The binder covers a largely helical face of the transcriptional regulator MraZ from Verrucomicrobiota. Nonpolar side chains from the target's helices and neighbouring strands form a hydrophobic patch there, bordered by lysines and arginines. The binder is a 71-residue minibinder that lays two helices across this surface.

Target sequence: MAEEKAVSGTRYYAVYEHLVDDKRRVQVPAKWRPPADQPELEFLLVLWHPKGQEHPCLLALPPPVLAALERKISDLAFSDLRAETLRRVITRKSDSVKLDSAGRICLPQRLAEAAGITRKAVLVGMLDRFQIWNPDHYKAVEEQDNAREQEALALI

Starting binder sequence: SSSSEEERAALRAFARFLLDLIQRLSRRIEEAAEEGDEDRVRTLEEDYEWLRIFFDIIMDWLEEEEAEEAQ

Computed backbone of the complex, before any changes:
């Protein structure tokens, strides 16, 4: 009997700004959290550098992509001579984080520093994923998005 | 320099590996669809979507490493 999982049920809309506490914890909006019967939600955070932006953000993916990929790697690339170097790159640029009972995630220090996230974060819904930004860096994203929209409207 | 090149080489190799996995998975999806195995198609399509996302991430990291090299 196959269990039907609601694998892609969560959709991430809107933009939220939250404080980051002294333990680098940031609130995940309530609408983005799973029902109470799935308390062990993990996000894969990766360093992400959108094209045309000077600064990176953190991209949050649910469920963990790395676990599924590790299964595939064991069949083909586990013995690759460059596998150890690859693992070190991946673990430097990503991490798995759990949603705690208060609805927060803890940003690993190395990722928060790389993305320039200190006391405030902007969480940006991207439908099937979300991004976490330094607020000032996100202003540049908004400015670029507005400029591209104006260019598109001018073509109409 | 040599460490940066080793990292770029690892990212390139992994990108090619991911692309090969995606292509093989696409064929397995087609086979499952021809067999009418809808549950297997759904499972494989989820893997396909996540692999495509991870491929984009690896390419982003590679492109950033190459851009830093050129500067």
């Amino acid at each position: 009997m196959a269990e039907e999982k609601a694998v892609s049920g969560t959709r991430y809309y809107a933009v939220y700004e939250h404080l980051v506490d002294d333990k680098r914890r940031v609130q995940v909006p309530a609408k983005w959290r799973p029902p109470a019967d799935q308390p062990e939600l993990e996000f894969l955070l990766v360093l992400w550098h959108p094209k045309g932006q000077e600064h990176p953000c953190l991209l949050a993916l649910p469920p963990p992509v790395l676990a599924a990929l590790e299964r595939k790697i064991s069949d083909l690339a586990f013995s690759d001579l460059r596998a150890e170097t690859l693992r070190r790159v991946i673990t430097r640029k990503s991490d798995s984080v759990k949603l705690d009972s208060a609805g927060r995630i803890c940003l690993p220090q190395r990722l928060a520093e790389a993305a320039g996230i200190t006391r405030k974060a902007v969480l940006v819904g991207m439908l099937d994923r979300f991004q976490i930004w330094n607020p000032d860096h996100y202003k540049a994203v908004e400015e670029q998005d507005n400029a591209r929209e104006q260019e598109a409207l001018a073509l109409i | 320099s040599s460490s940066s090149e080793e990292e770029r080489a690892a990212l390139r190799a992994f990108a090619r590996f991911l692309l090969d996995l995606i292509q093989r998975l696409s064929r397995r999806i087609e086979e499952a669809a021809e067999e009418g195995d809808e549950d297997r198609v759904r499972t494989l399509e989820e893997d396909y979507e996540w692999l495509r996302i991870f491929f984009d991430i690896i390419m982003d990291w590679l492109e950033e490493e190459e851009a830093e090299e050129a500067q």

At the start, the binder's first helix places F14 against target L69, I73 and L86, while its second sets I57 and W61 against the strand carrying target V46. All structures and outcomes here are computed predictions, not measurements. Each mutant makes its substitutions in the incumbent, the best binder so far.

## Mutant 1

The change is E7K+L51Q+I57L, and the binder's predicted hold on the target is far looser. In the first helix, E7 forms a salt bridge with target R92; lysine puts a like charge there instead. In the second, Q51 gains contact with target K72, and L57 still meets target V46 and W48. Charge repulsion is a plausible cause, although the three substitutions are not separated.

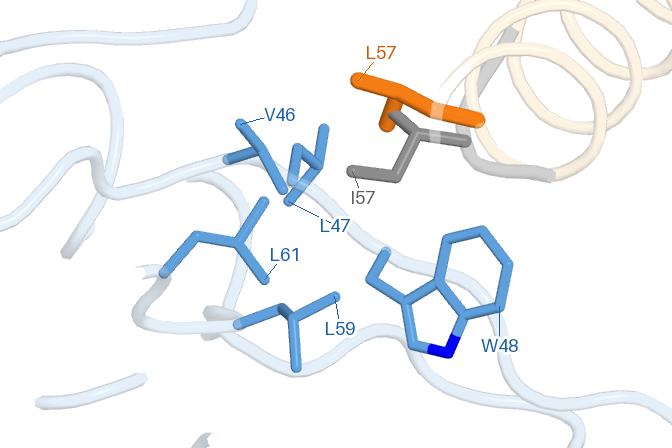
I57L beside target V46, W48 and L61, with the old side chain gray, the new one orange and target residues blue. In every panel, a dashed line is a polar contact in that particular model; the text goes by what most predictions agree on, which may be fewer bonds.

## Mutant 2

For this binder, A10L+L11Y+D60S is predicted to hinder binding severely. The small A10 fits against target R82, T85 and L86, L11 grazes target L86 and V89, and D60 hydrogen-bonds to the backbone of target H49. The mutant cannot be placed reliably, so its contacts are unknown. Two larger side chains may crowd the first helix off the surface.

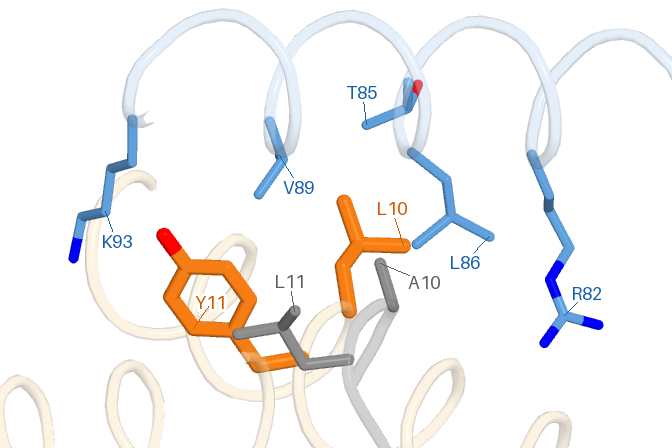
A10L and L11Y with target R82, T85, L86 and V89.

## Mutant 3

The E7G variant is predicted to bind less strongly than the incumbent. Glycine gives up the salt bridge to target R92 and most of the contact with target V89. This single substitution shows that position 7 matters, perhaps through those contacts and perhaps also because glycine destabilizes helices.

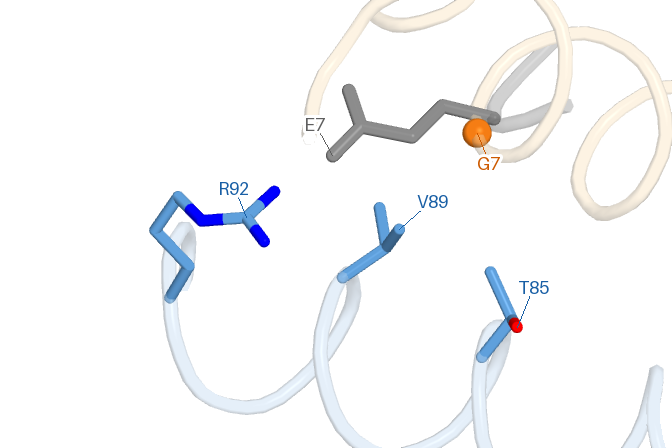
E7G near target T85, V89 and R92.

## Mutant 4

Next is F14Y+E64I, and the computed verdict is a large loss. Of the three target residues that F14 touches, tyrosine keeps only L86. In the second helix, I64 still rests on target H49 but cannot make the glutamate's hydrogen bond. Either that loss or the cost of bringing a hydroxyl into a hydrophobic patch could be responsible.

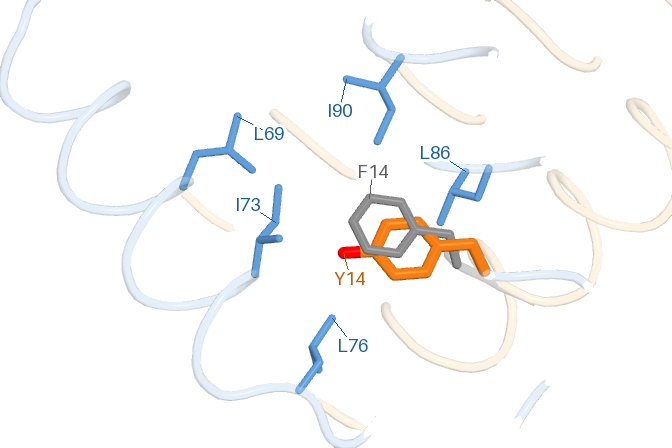
F14Y among target L69, I73, L76 and L86.

## Mutant 5

With D60N, the modelled hold on the target is tighter. Like aspartate, asparagine lies against target W48 and H49 and hydrogen-bonds to the latter's backbone. Nearby packing shifts, but the contacts offer no clear explanation. One possibility is that a neutral amide is easier to withdraw from water than a carboxylate. D60N is carried forward.

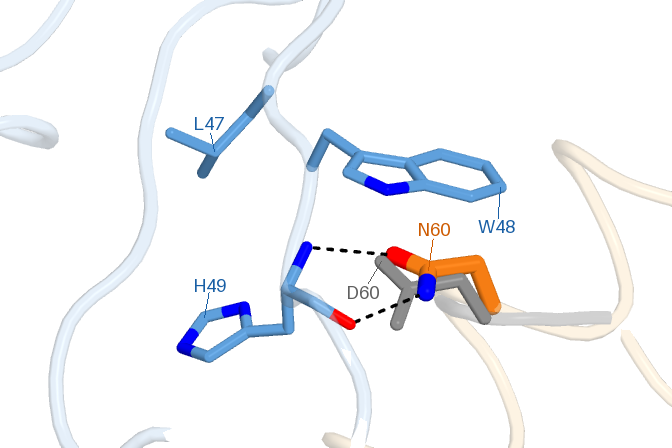
D60N beside target L47, W48 and H49.

## Mutant 6

A13R+W61F is expected to hinder binding. In the incumbent, W61 spans target V46, V89, I90, K93 and S94 and hydrogen-bonds to the backbone of target L47. Phenylalanine, smaller and lacking a ring NH, retains only target V46 and K93. R13 reaches target L81 from the first helix, which apparently does not compensate.

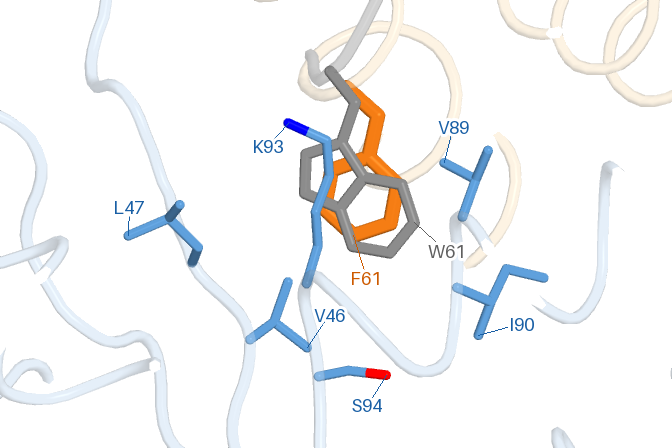
W61F with target V46, L47, I90 and K93.

## Mutant 7

In the model, the L21D+D47E+Y48R variant seems to bind more strongly than the incumbent. L21, which only brushes target L76, becomes an aspartate that pairs with target K72. Position 47 gives up its own bridge to that lysine, and position 48 has no lasting contact before or after.

The salt bridge thus moves from the second helix to the first, and binder F14 and F17 now also touch the lysine. This arrangement may suit both its charged tip and its hydrocarbon stem, though no one substitution can be credited. All three are kept.

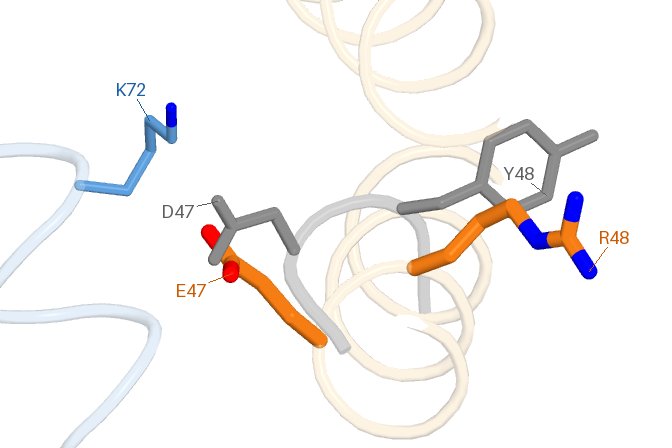
D47E and Y48R with target K72.

## Mutant 8

For W50R+F54I, the predicted verdict is a gain. In the second helix, R50 keeps the tryptophan's contacts with target P64 and A68 and adds target V65, a reminder that arginine's long chain can serve as a packing surface. I54 releases target V65 but stays on target A68 and L69.

Elsewhere, binder F14 picks up target L69, and binder L18 and L51 meet target K72, while a few other contacts lapse. Removing two bulky rings may let the helices settle more comfortably. Both substitutions join the incumbent.

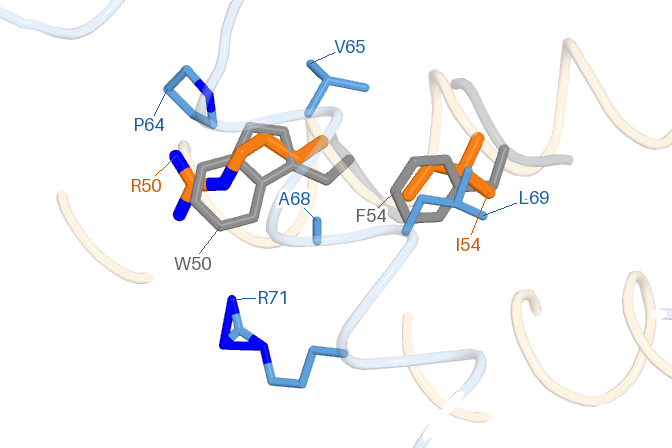
W50R and F54I beside target P64, V65, A68 and L69.

## Mutant 9

The change E7Y+L18E+W61E leaves the predicted hold far looser. Y7 loses the bridge to target R92, and E61 abandons the tryptophan's backbone hydrogen bond and most of its packing. New salt bridges form, from E18 to target K72 and from E61 to target K93, but they appear to be poor payment for what is lost.

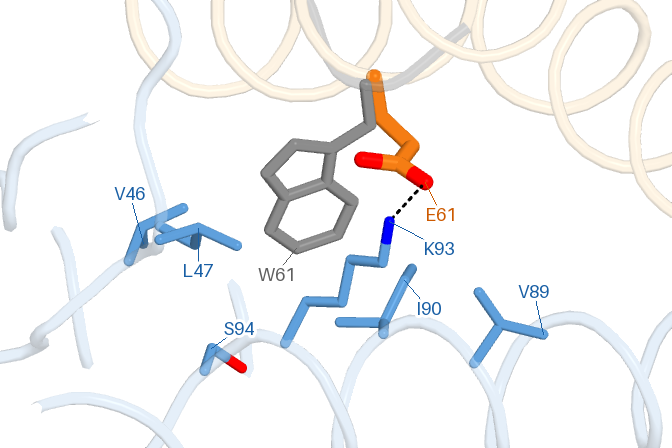
W61E with target V46, L47, I90 and K93.

## Mutant 10

F17K+I57V is predicted to be binding-neutral, so the incumbent stays. F17 lies across target K72, D75 and L76, whereas lysine only skims the last of these. V57 preserves the contacts with target V46 and W48. The ring at 17 may be dispensable, or its loss may be offset by new packing from binder F14, I53 and I54.

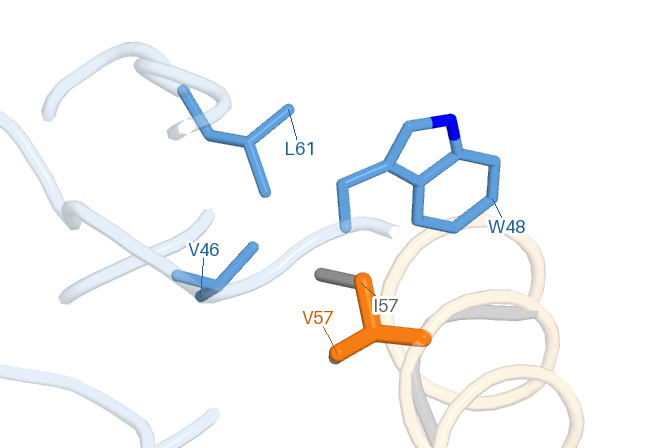
I57V beside target V46, W48 and L61.

## Mutant 11

The E5R+E7D+E49H variant is expected to bind about as strongly as the incumbent. Position 5 stays clear of the target, and D7 keeps the bridge to target R92 despite losing contact with target T85. Binder H49 adds a hydrogen bond to target D128 without evident benefit. At position 7, charge seems to matter more than length.

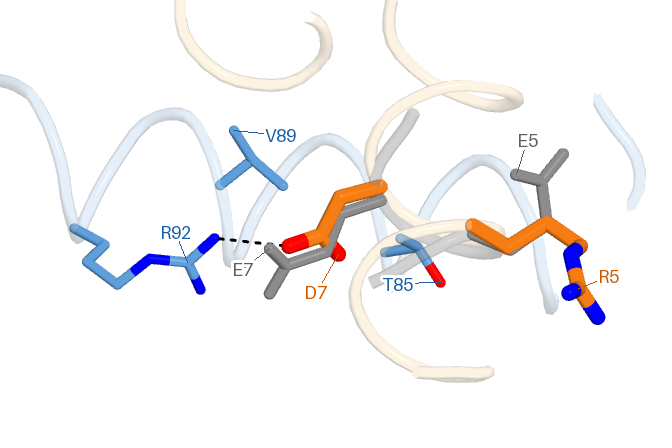
E7D and E5R with target T85, V89 and R92.

## Mutant 12

For E65A, the computed verdict is neutral. Alanine removes a salt bridge between the end of the second helix and target K93. Exposed ion pairs often contribute little because water solvates the separated charges well, and this may be such a pair.

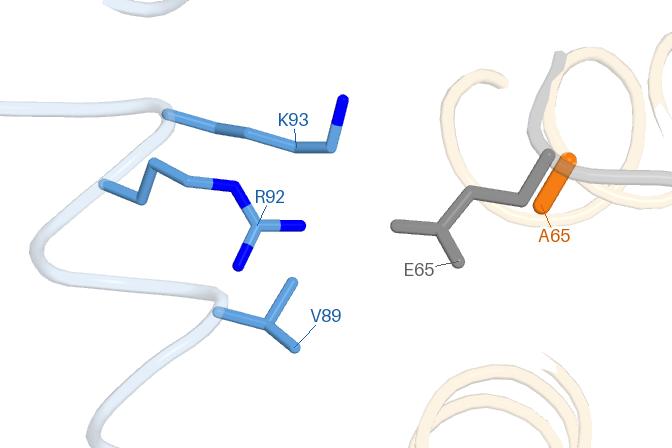
E65A near target V89, R92 and K93.

## Mutant 13

With I58M, the predicted hold is neither tighter nor looser. Neither side chain makes a persistent contact with the target from this second-helix position. Binder I53 and W61 gain some packing and binder R50 comes near the like-charged target R71, with no apparent net effect.

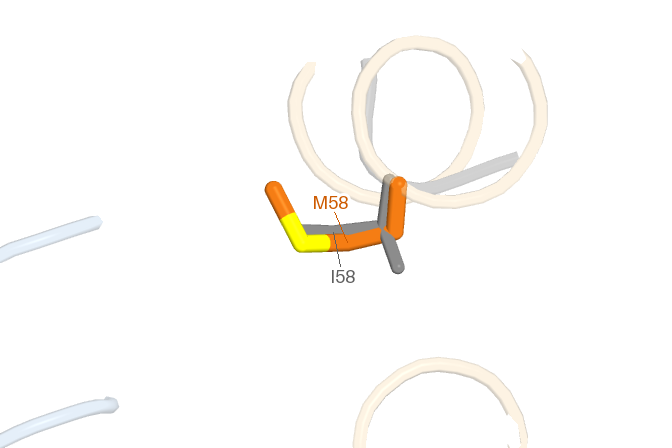
I58M, with no target residue close enough to be drawn.

## Mutant 14

For this binder, E7D+E49H+E63D is modelled as binding-neutral. D7 again preserves the pairing with target R92, and binder H49 again gains a hydrogen bond to target D128. Position 63 has no steady partner with either acid, so shortening it would be expected to change little.

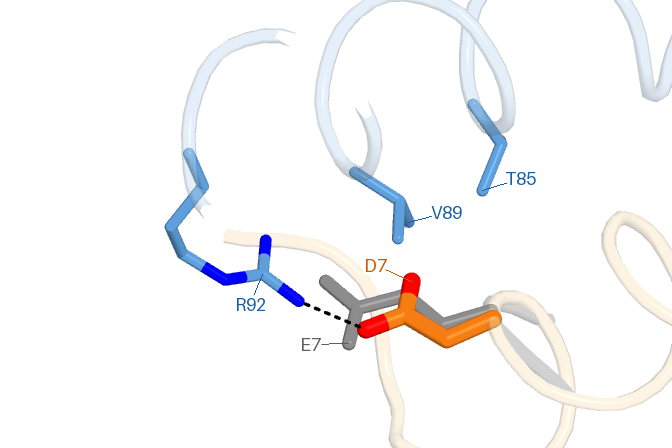
E7D beside target T85, V89 and R92.

## Mutant 15

The E7D+F17K+I57V variant appears in the prediction to bind about as strongly as the incumbent. D7 holds target R92 and V57 holds target V46 and W48, while K17 keeps only target L76 of the phenylalanine's partners. Substitutions tolerated in separate mutants are tolerated together here, but do not add up to an improvement.

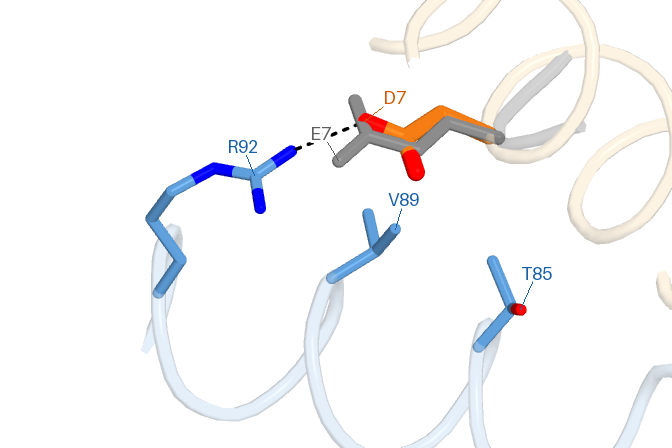
E7D with target T85, V89 and R92.

## Mutant 16

Next is L11S+L51F+I57H, and the predicted verdict is a heavy loss. In the incumbent, L11 touches target V89, L51 touches target K72, and I57 rests on target V46 and W48. No dependable arrangement emerges for the mutant. Making a hydrophobic contact polar on each helix may be the cause, as may the added bulk at 51.

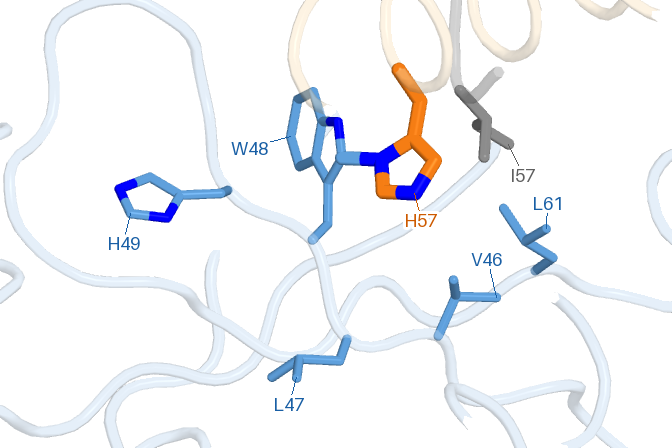
I57H among target V46, W48, H49 and L61.

## Mutant 17

The change is R16D+F17Y+W61K, and the computed hold is looser. Position 16 remains off the interface, while Y17 gains hydrogen bonds to target K72 and D75. K61 hydrogen-bonds to target S94 and the backbone of target K93, but loses the tryptophan's packing and its bond to target L47. Once more, new polar contacts seem unable to replace the indole ring.

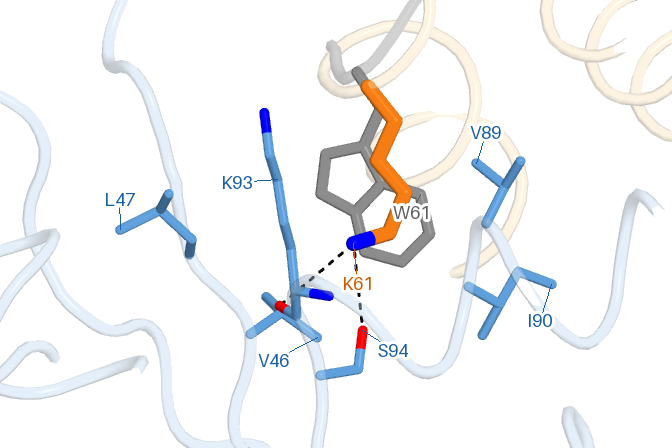
W61K with target V46, L47, K93 and S94.

## Mutant 18

A9E+R24S is predicted neither to help nor to hinder binding. In the first helix, A9 scarcely reaches target R82, whereas glutamate forms a salt bridge with it. Position 24 has no regular partner in either form. The result mirrors E65A: adding a peripheral ion pair can matter as little as removing one.

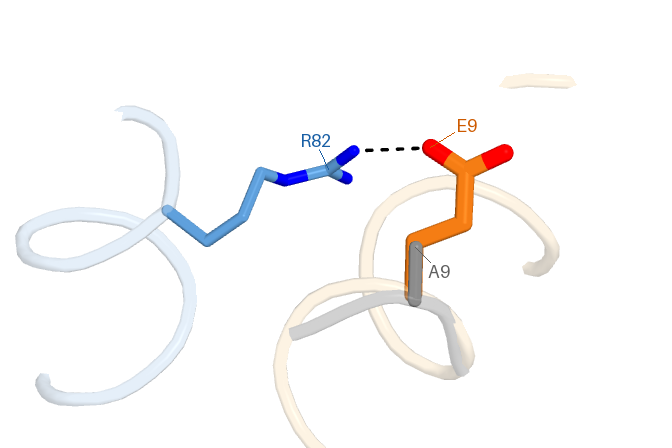
A9E beside target R82.

## Mutant 19

The E49H+I57V+E69L variant is modelled as binding about as strongly as the incumbent. Binder H49 gains its hydrogen bond to target D128, V57 maintains the packing on target V46 and W48, and binder position 69 stays out of contact. That hydrogen bond has now appeared in three mutants without a predicted gain.

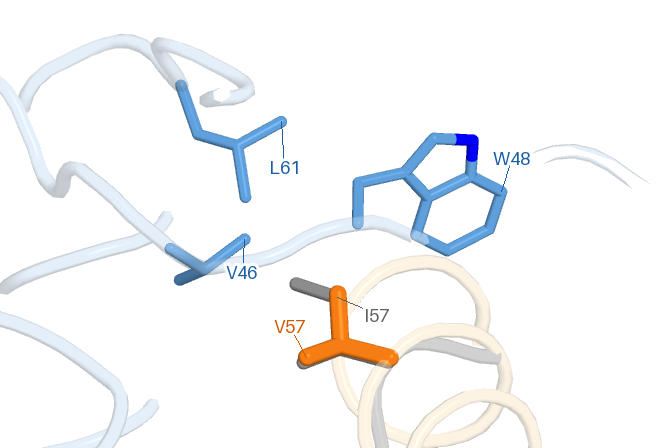
I57V with target V46, W48 and L61.

## What the target wants

The best design is mutant 8, which carries L21D+D47E+Y48R+W50R+F54I+D60N. It is predicted to bind far better than the starting design, and its interface is modelled with confidence.

Final binder sequence: SSSSEEERAALRAFARFLLDDIQRLSRRIEEAAEEGDEDRVRTLEEERERLRIIFDIIMNWLEEEEAEEAQ

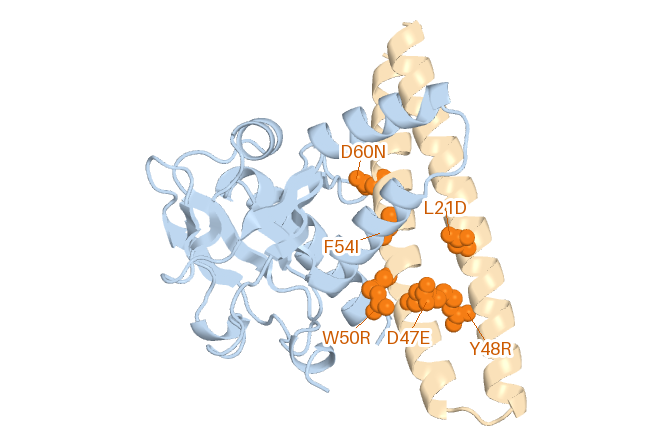
The final complex, with the target pale blue, the binder pale orange and side chains that differ from the start as orange spheres.

The predictions favor a hydrophobic centre built from binder F14, I57 and W61. Tryptophan at 61 combines broad packing with a hydrogen bond to the backbone of target L47, and every mutant replacing it fares worse, though each also carries other substitutions. Position 57 accepts isoleucine or valine against target V46 and W48. Nearby, asparagine is preferred to aspartate at 60, and the binder pair R50 and I54 is preferred to the original aromatics.

Along the target's basic rim, the predictions favor glutamate or aspartate at binder position 7, facing target R92. They also favor the combination of substitutions that pairs binder D21 with target K72. Other polar contacts, from binder positions 9, 49 and 65, appear optional, and position 17 tolerates lysine in the mutants tried.

Glycine at binder position 7 is best avoided. On the less direct evidence of combined substitutions, so are lysine or tyrosine at 7, extra bulk at 10 and 11, and polar groups at 14 or 57. Above all, the predictions favor keeping the central packing intact over trading it for more salt bridges and hydrogen bonds.